# Side-chain edits in a minibinder against a Microbacterium DUF4188 protein

The target, from a DUF4188 domain-containing protein of Microbacterium: MRSKPERLTHDYDGELVVFLIGMRINRWSRVRDWWPTFTAMPPMIRELMSDPDSGAVGYRLFGLPRTPSVLLYWTSLDKLYEYASNPDAKHRPAWGAFNRRARTANGSVGIWHETFVVERAETLYYAMPPTGLGAATALKPVTKKHASDRMHEGRTAPA

The starting binder, 67 residues long: DEDPDDVGLTEEEKRAKFRKALLKPVREAQAMIDEYQADNGGAKVNKDLIAWLRGMKRTPEAKAAAL

The two are predicted to dock like this:
């Protein structure tokens, strides 16, 4: 007899930082402006995922074609900044190159990045392949005890 | 679209310039795809990046062909 799919949530309670970095191709004809910026992203992701001590534990790729973008889950803000400042890292040219190319590209390529230090995360996965924070860290079933302890469920009852 | 270096070019000349500018990038994208496919680790990250590179490569090619 087949059981129902389980609801899953992430199983991680350590430091969590979400970093987003992306670009916008404002003028497709300016290939020399946007192509090098885009092609810096895949090696950066491979480098971070291949090193278990990098502090980056997962990613999402999105925004194709006009706005190629990457979300990275980090377990340490210090490791994020260490990577961003490392002169030998492949990705370092990408962060610096984003800024230099935007200034010299006269608006043909946009760049952006956002860093969020996460105080609290709540996640739900139902009938999903492993994805997001759960795939980046770990997955566990949502149980009745676990669901009742969720902060978003409004735990305002006095003791 | 309005590249300052394109002032005075016809639409046909702009399309030809764009197609020429894409030749090396498309080869470089395919080389990365080939490298990641040959990496027999089979890691999910390689599969995800291959799909992403294929998606990005297709868009300039389609734009060049449609013009």
């Amino acid at each position: 007899m087949r059981s129902k799919p389980e609801r899953l949530t992430h199983d991680y309670d350590g430091e969590l930082v979400v970093f987003l970095i992306g670009m916008r191709i404002n003028r497709w004809s300016r290939v020399r402006d946007w192509w090098p910026t885009f092609t810096a992203m895949p090696p950066m992701i491979r480098e971070l995922m291949s090193d278990p001590d990098s502090g980056a534990v997962g990613y999402r790729l999105f925004g194709l074609p006009r706005t190629p973008s990457v979300l990275l889950y980090w377990t340490s803000l210090d490791k994020l900044y260490e990577y961003a400042s490392n002169p030998d890292a492949k990705h370092r040219p990408a962060w610096g190159a984003f800024n230099r190319r935007a200034r010299t590209a006269n608006g043909s390529v946009g760049i952006w990045h956002e860093t969020f230090v996460v105080e609290r995360a709540e996640t739900l996965y139902y009938a999903m392949p492993p994805t997001g924070l759960g795939a980046a860290t770990a997955l566990k079933p949502v149980t009745k005890k676990h669901a009742s302890d969720r902060m978003h469920e409004g735990r305002t009852a006095p003791a | 679209d309005e590249d300052p270096d394109d002032v005075g070019l016809t639409e046909e000349e702009k399309r030809a310039k764009f197609r020429k500018a894409l030749l090396k990038p498309v080869r470089e994208a395919q080389a990365m795809i080939d490298e990641y496919q040959a990496d027999n680790g089979g890691a999910k990250v390689n599969k995800d990046l291959i799909a992403w590179l294929r998606g990005m490569k297709r868009t300039p090619e389609a734009k060049a062909a449609a013009l």

The site follows a helical stretch of the target that presents Val31, Trp34, Trp35, Phe38 and Pro42, with Trp28, Tyr59, Leu61 and Leu64 alongside. Target Arg30, Arg32 and Arg46 add positive charge to this largely nonpolar surface, and the binder lays two helices across it. All structures and binding effects described here are computed predictions, not experimental findings.

## Ala21 to Glu

Binder Ala21, in the first helix, touches target Val31. With Glu here, predicted affinity falls relative to the starting design. Glu forms a salt bridge with target Arg32 but gives up Val31, apparently a poor exchange. Ala21 stays.

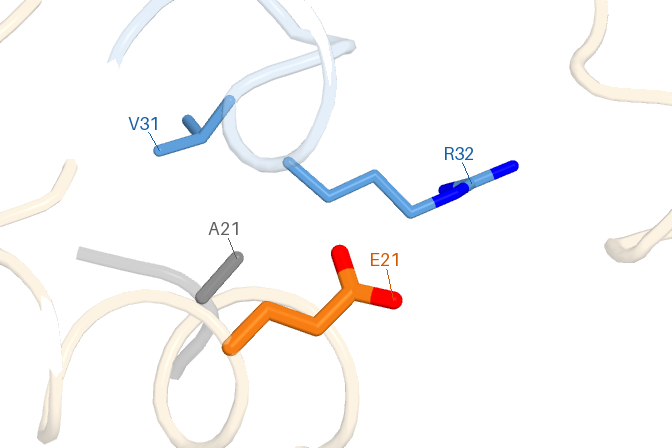
Ala21 to Glu beside target Val31 and Arg32, with the old side chain gray, the new one orange and target residues blue. Dashes in these pictures mark polar contacts in a single prediction; some don't hold up in repeat predictions, and the text doesn't count them.

## Trp52 to Phe

Binder Trp52, in the second helix, sits among target Phe38, Met41, Leu61, Leu64, Pro68 and Val70. The computed verdict on Phe is a roughly equivalent binder. The smaller ring loses Met41 and Val70 but holds the rest, which seems to be enough. Trp52 is retained.

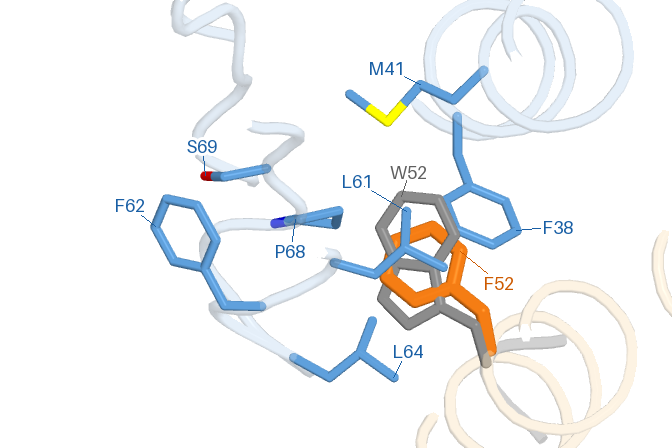
Trp52 to Phe among target Phe38, Met41, Leu61, Leu64 and Pro68.

## Tyr36 to Arg

Binder Tyr36, late in the first helix, lies against target Pro42 and Arg46. Were it to become Arg, the expected result would be a large loss of binding. The variant cannot be placed reliably on the target, so its contacts are unknown. Losing the ring and bringing positive charge toward Arg46 are both plausible causes. Tyr36 stays.

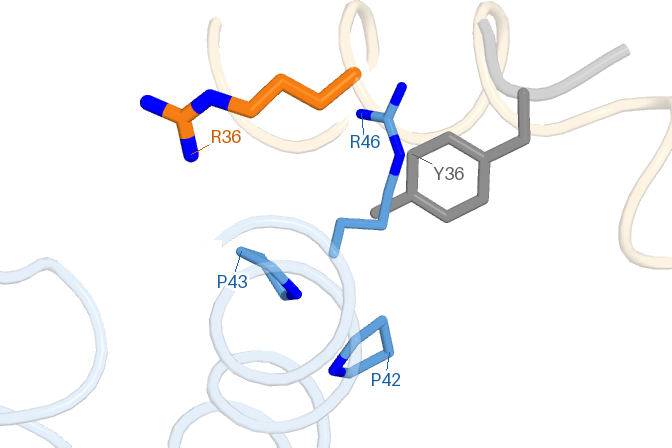
Tyr36 to Arg, laid onto the earlier design's pose, near target Pro42, Pro43 and Arg46.

## Pro25 to Ala

Binder Pro25, within the first helix, touches target Val31 and Trp35. Introducing Ala increases predicted affinity. Ala touches only Trp35, so the gain probably comes from the backbone: it restores an amide hydrogen that proline lacks and readily adopts a helix. This becomes the best design so far, and Ala25 is carried forward.

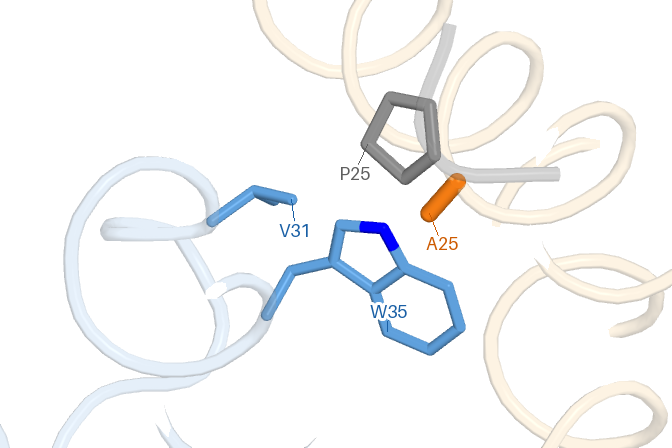
Pro25 to Ala beside target Val31 and Trp35.

## Leu49 to Tyr

Binder Leu49, in the second helix, fits against target Pro42, Ile45 and Arg46. Next to the best design so far, the Tyr variant is predicted to bind far worse. Tyr keeps those neighbours and hydrogen-bonds to their backbone, but binder Glu35 and Asn46 lose their polar links to target Arg46, and binder Tyr36 leaves target Pro42. The larger ring seems to crowd its surroundings, and Leu49 stays.

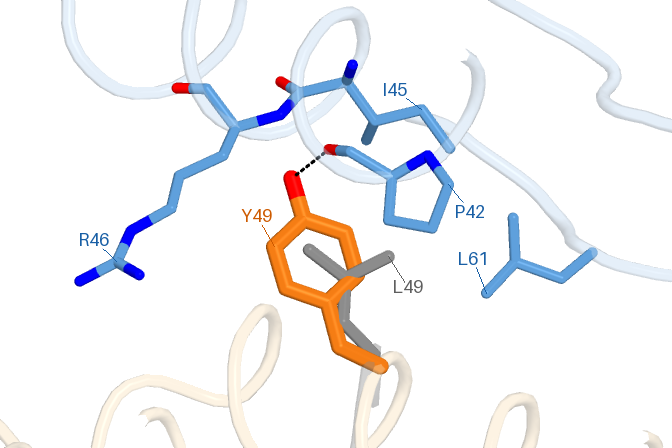
Leu49 to Tyr among target Pro42, Ile45, Arg46 and Leu61.

## Lys63 to Trp

Binder Lys63, late in the second helix, rests on target Trp28. If Trp is engineered in here, the target is expected to find the binder a much looser partner. The indole reaches target Trp28 and Trp34, while binder Leu22 loses target Val31 and binder Met56 loses target Pro68. Accommodating it may shift the whole binder. The edit is dropped.

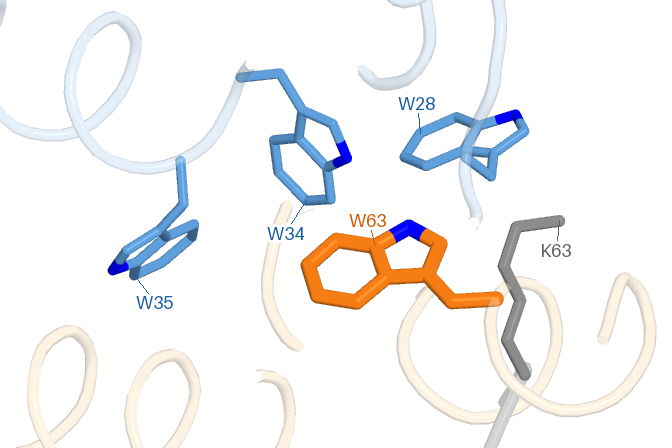
Lys63 to Trp near target Trp28, Trp34 and Trp35.

## Ala25 to Asn

Binder Ala25 touches target Trp35. With Asn here, modelled affinity decreases relative to the best design so far. Asn keeps the contact and adds a hydrogen bond to Trp35, so its own contacts do not explain the decline, though binder Met56 loses target Pro68. Like proline, Asn is a poorer helix former than Ala, which may matter more. Ala25 stays.

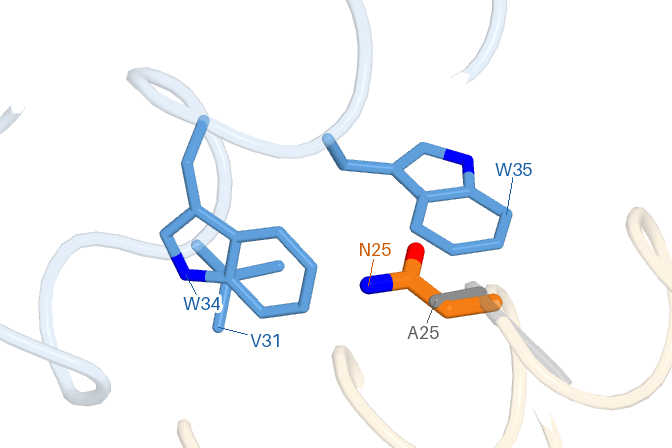
Ala25 to Asn beside target Val31, Trp34 and Trp35.

## Val45 to Thr

Binder Val45, early in the second helix, meets target Met49 and Tyr59. The predicted verdict on Thr is a severely impaired binder. No dependable bound arrangement emerges. Thr has nearly the shape of Val, so I suspect the cost lies in putting a hydroxyl directly into a nonpolar contact. Val45 is kept.

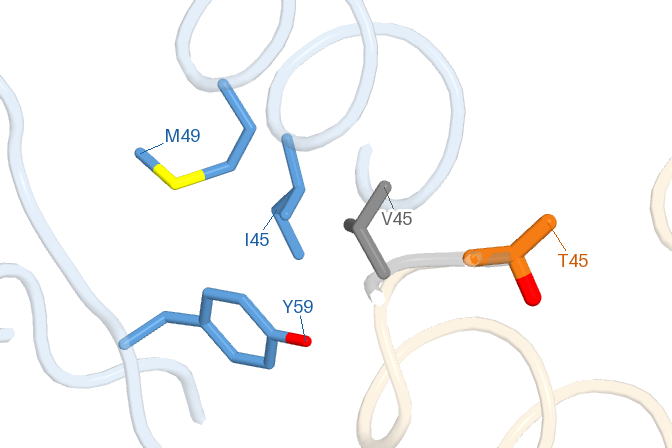
Val45 to Thr, laid onto the earlier design's pose, near target Ile45, Met49 and Tyr59.

## Phe18 to Asn

Binder Phe18, in the first helix, covers target Trp28, Ser29 and Val31. Were the binder to take on Asn here, the predicted result would be a loss of binding. Asn only grazes Ser29 and Val31 and misses Trp28, being presumably too short and polar to replace the ring. Phe18 stays.

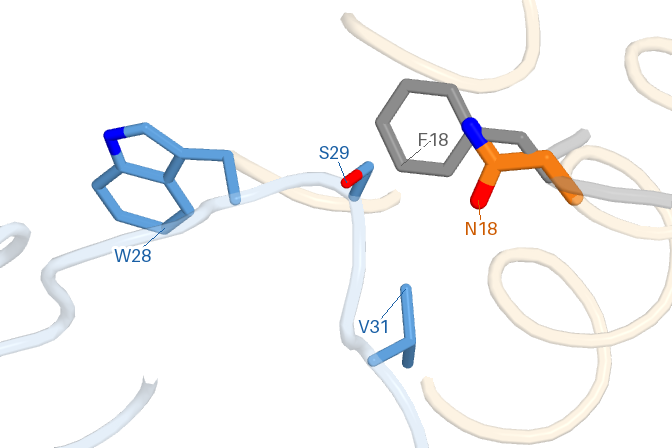
Phe18 to Asn beside target Trp28, Ser29 and Val31.

## Glu28 to Pro

Binder Glu28, in the first helix, lies along target Trp35 and hydrogen-bonds to it. Introducing Pro sharply decreases computed affinity. Pro makes no lasting contact with the target, although binder Leu53 picks up target Pro42. The likely cost is both the lost hold on Trp35 and a disturbed helix. The edit is discarded.

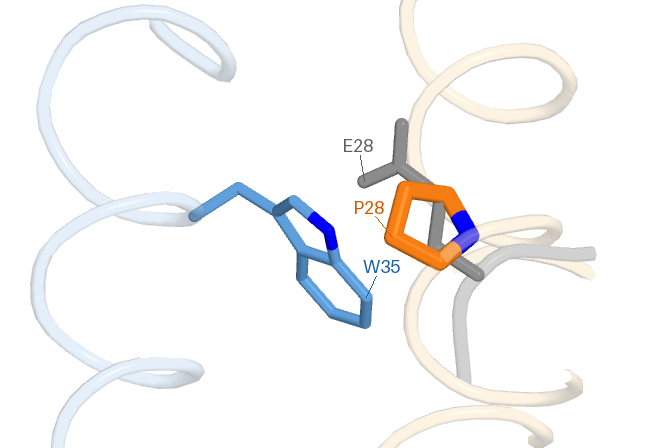
Glu28 to Pro beside target Trp35.

## Trp52 to Ile

Binder Trp52 spans the hydrophobic patch around target Phe38 and Leu61. Next to the best design so far, the Ile variant is modelled as binding worse. Ile retains target Phe38, Leu61 and Leu64 but misses Met41, Pro68 and Val70, and binder Phe18, Met32 and Thr59 also shed contacts. Since Phe was tolerated, the patch seems to need the reach of a ring. Trp52 stays.

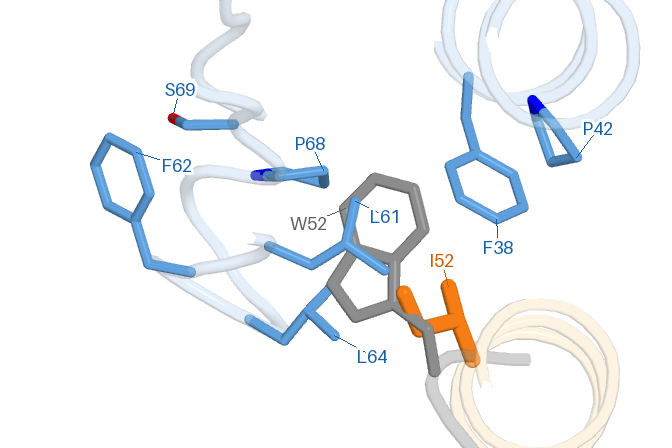
Trp52 to Ile among target Phe38, Pro42, Leu61, Leu64 and Pro68.

## Phe18 to Pro

Binder Phe18 lies over target Trp28, Ser29 and Val31. With Pro built in, the target is predicted to find the binder a far looser partner. Pro merely brushes Ser29. Binder Glu61 gains target Trp28, but binder Asp1, Asp3 and Met56 lose contacts. Proline probably adds helix distortion to the loss of the ring, which would explain a steeper fall than with Asn. Phe18 remains.

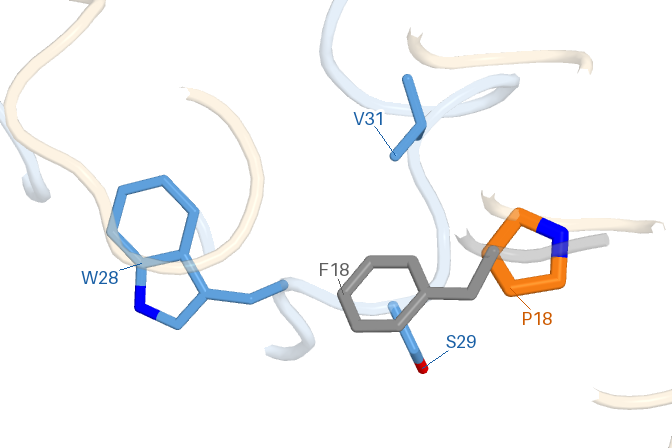
Phe18 to Pro beside target Trp28, Ser29 and Val31.

## Tyr36 to Lys

Binder Tyr36 leans on target Pro42 and Arg46. With Lys here, predicted affinity drops far below that of the best design so far. As with Arg, the binder's placement is too uncertain to read contacts from. Both edits remove a ring and add a positive charge, so these possible causes cannot be separated. Tyr36 is kept.

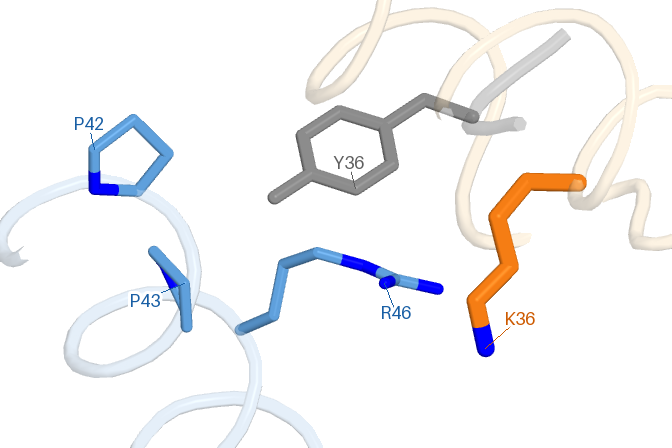
Tyr36 to Lys, laid onto the earlier design's pose, near target Pro42, Pro43 and Arg46.

## Asp5 to Tyr

Binder Asp5, in the N-terminal loop, forms a salt bridge with target Arg32. The modelled verdict on Tyr is an essentially equivalent binder. The ring rests against Arg32, while binder Asp1 loses its backbone hydrogen bond to target Arg27 and binder Asp3 its salt bridge to target Arg30. These loop interactions may be worth little, or the new packing may offset them. Asp5 stays.

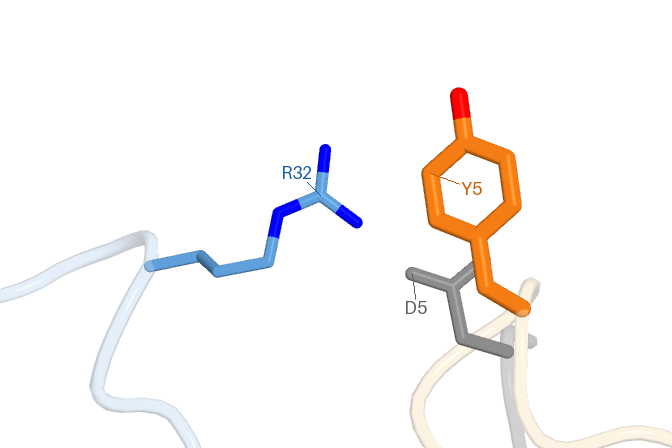
Asp5 to Tyr beside target Arg32.

## Trp52 to Val

Binder Trp52 reaches from target Phe38 across to Pro68 and Val70. Were it to become Val, the expected result would be weaker binding. Like Ile, Val holds only target Phe38, Leu61 and Leu64, and binder Asp1, Phe18 and Thr59 lose contacts too. Again a short, branched side chain appears to leave the patch underfilled. Trp52 remains.

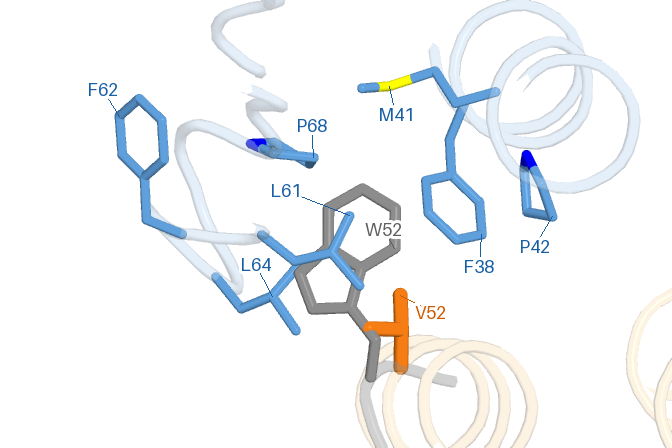
Trp52 to Val among target Phe38, Met41, Leu61, Leu64 and Pro68.

## Asp3 to Gln

Binder Asp3, in the N-terminal loop, lies against target Arg30 and forms a salt bridge with it. Introducing Gln leaves predicted affinity about unchanged. Gln keeps the contact without the charge pairing, which suggests that this bridge contributes little. Asp3 is retained.

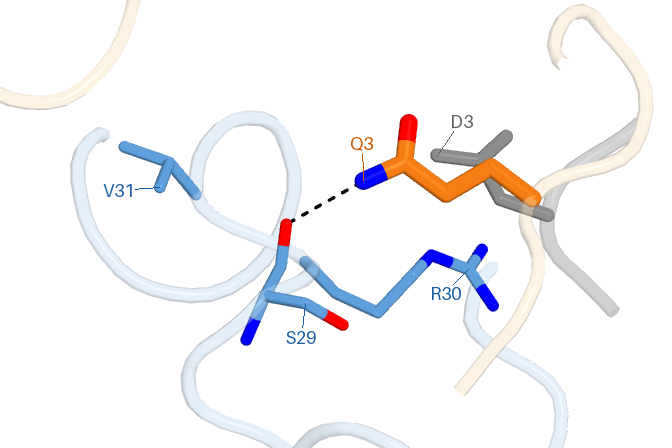
Asp3 to Gln near target Ser29, Arg30 and Val31.

## Pro60 to Met

Binder Pro60, in the second helix, touches target Trp34 in the starting design but has no consistent partner in the best design so far. Next to the latter, the Met variant is predicted to bind better. Met reaches target Trp34 and Trp35, although binder Met56 gives up target Trp34, Leu64 and Pro68. A flexible thioether suits aromatic rings, and removing a helical proline may also help. This becomes the best design so far, carrying Ala25 and Met60.

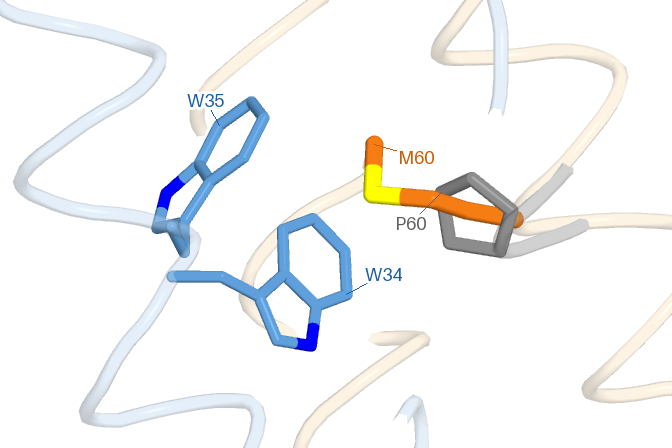
Pro60 to Met beside target Trp34 and Trp35.

## Val45 to Tyr

Binder Val45 sits against target Met49 and Tyr59. If Tyr is engineered in, the target is expected to find the binder much the same partner. Tyr keeps both contacts, reaches target Arg46 and makes a backbone hydrogen bond with Tyr59. Binder Leu49 gains target Leu61, but binder Lys17 comes close to the like-charged target Arg32, perhaps cancelling the gains. Unlike Thr, Tyr carries its hydroxyl beyond a broad nonpolar ring, which may be why it is tolerated. Val45 stays.

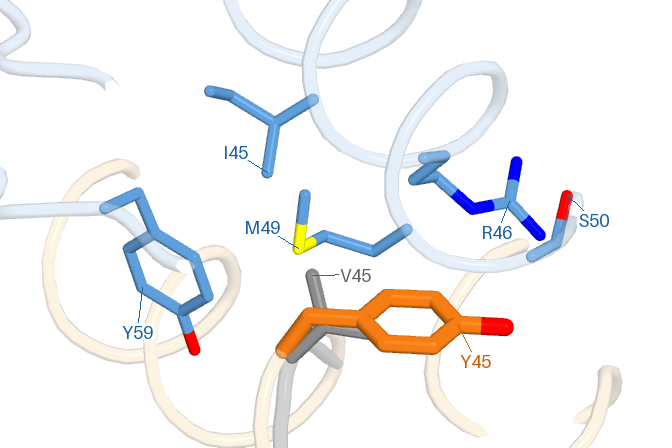
Val45 to Tyr among target Ile45, Arg46, Met49 and Tyr59.

## The final design and what the target wants

The best design overall combines Pro25 to Ala with Pro60 to Met, and is predicted to bind far better than the start, with a confidently modelled interface.

Its sequence: DEDPDDVGLTEEEKRAKFRKALLKAVREAQAMIDEYQADNGGAKVNKDLIAWLRGMKRTMEAKAAAL

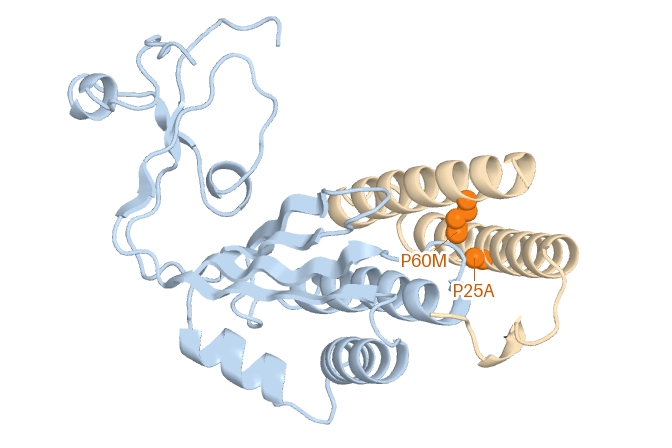
The final complex, with the target pale blue, the binder pale orange and the side chains from Pro25 to Ala and Pro60 to Met as orange spheres.

The predictions favor two regular helices presenting well-fitted, mostly nonpolar side chains. On the binder's first helix, that means the Phe18 ring over target Trp28 and Val31, a small, helix-friendly Ala25 and a hydrogen-bonding Glu28 at target Trp35, and the Tyr36 ring against target Pro42 and Arg46. On the second, they favor nonpolar surface from Val or Tyr at 45, a leucine-sized residue at 49, an aromatic ring at 52, and Met60 against target Trp34 and Trp35. The loop charges at binder positions 3 and 5 each look negotiable.

They disfavor proline at binder positions 18, 25, 28 and 60, short polar residues at 18, 25 and 45, Glu at 21, Arg or Lys at 36, Ile or Val at 52, and bulky rings at 49 and 63. An added hydrogen bond or salt bridge does not appear to repay disturbed packing or a weakened helix.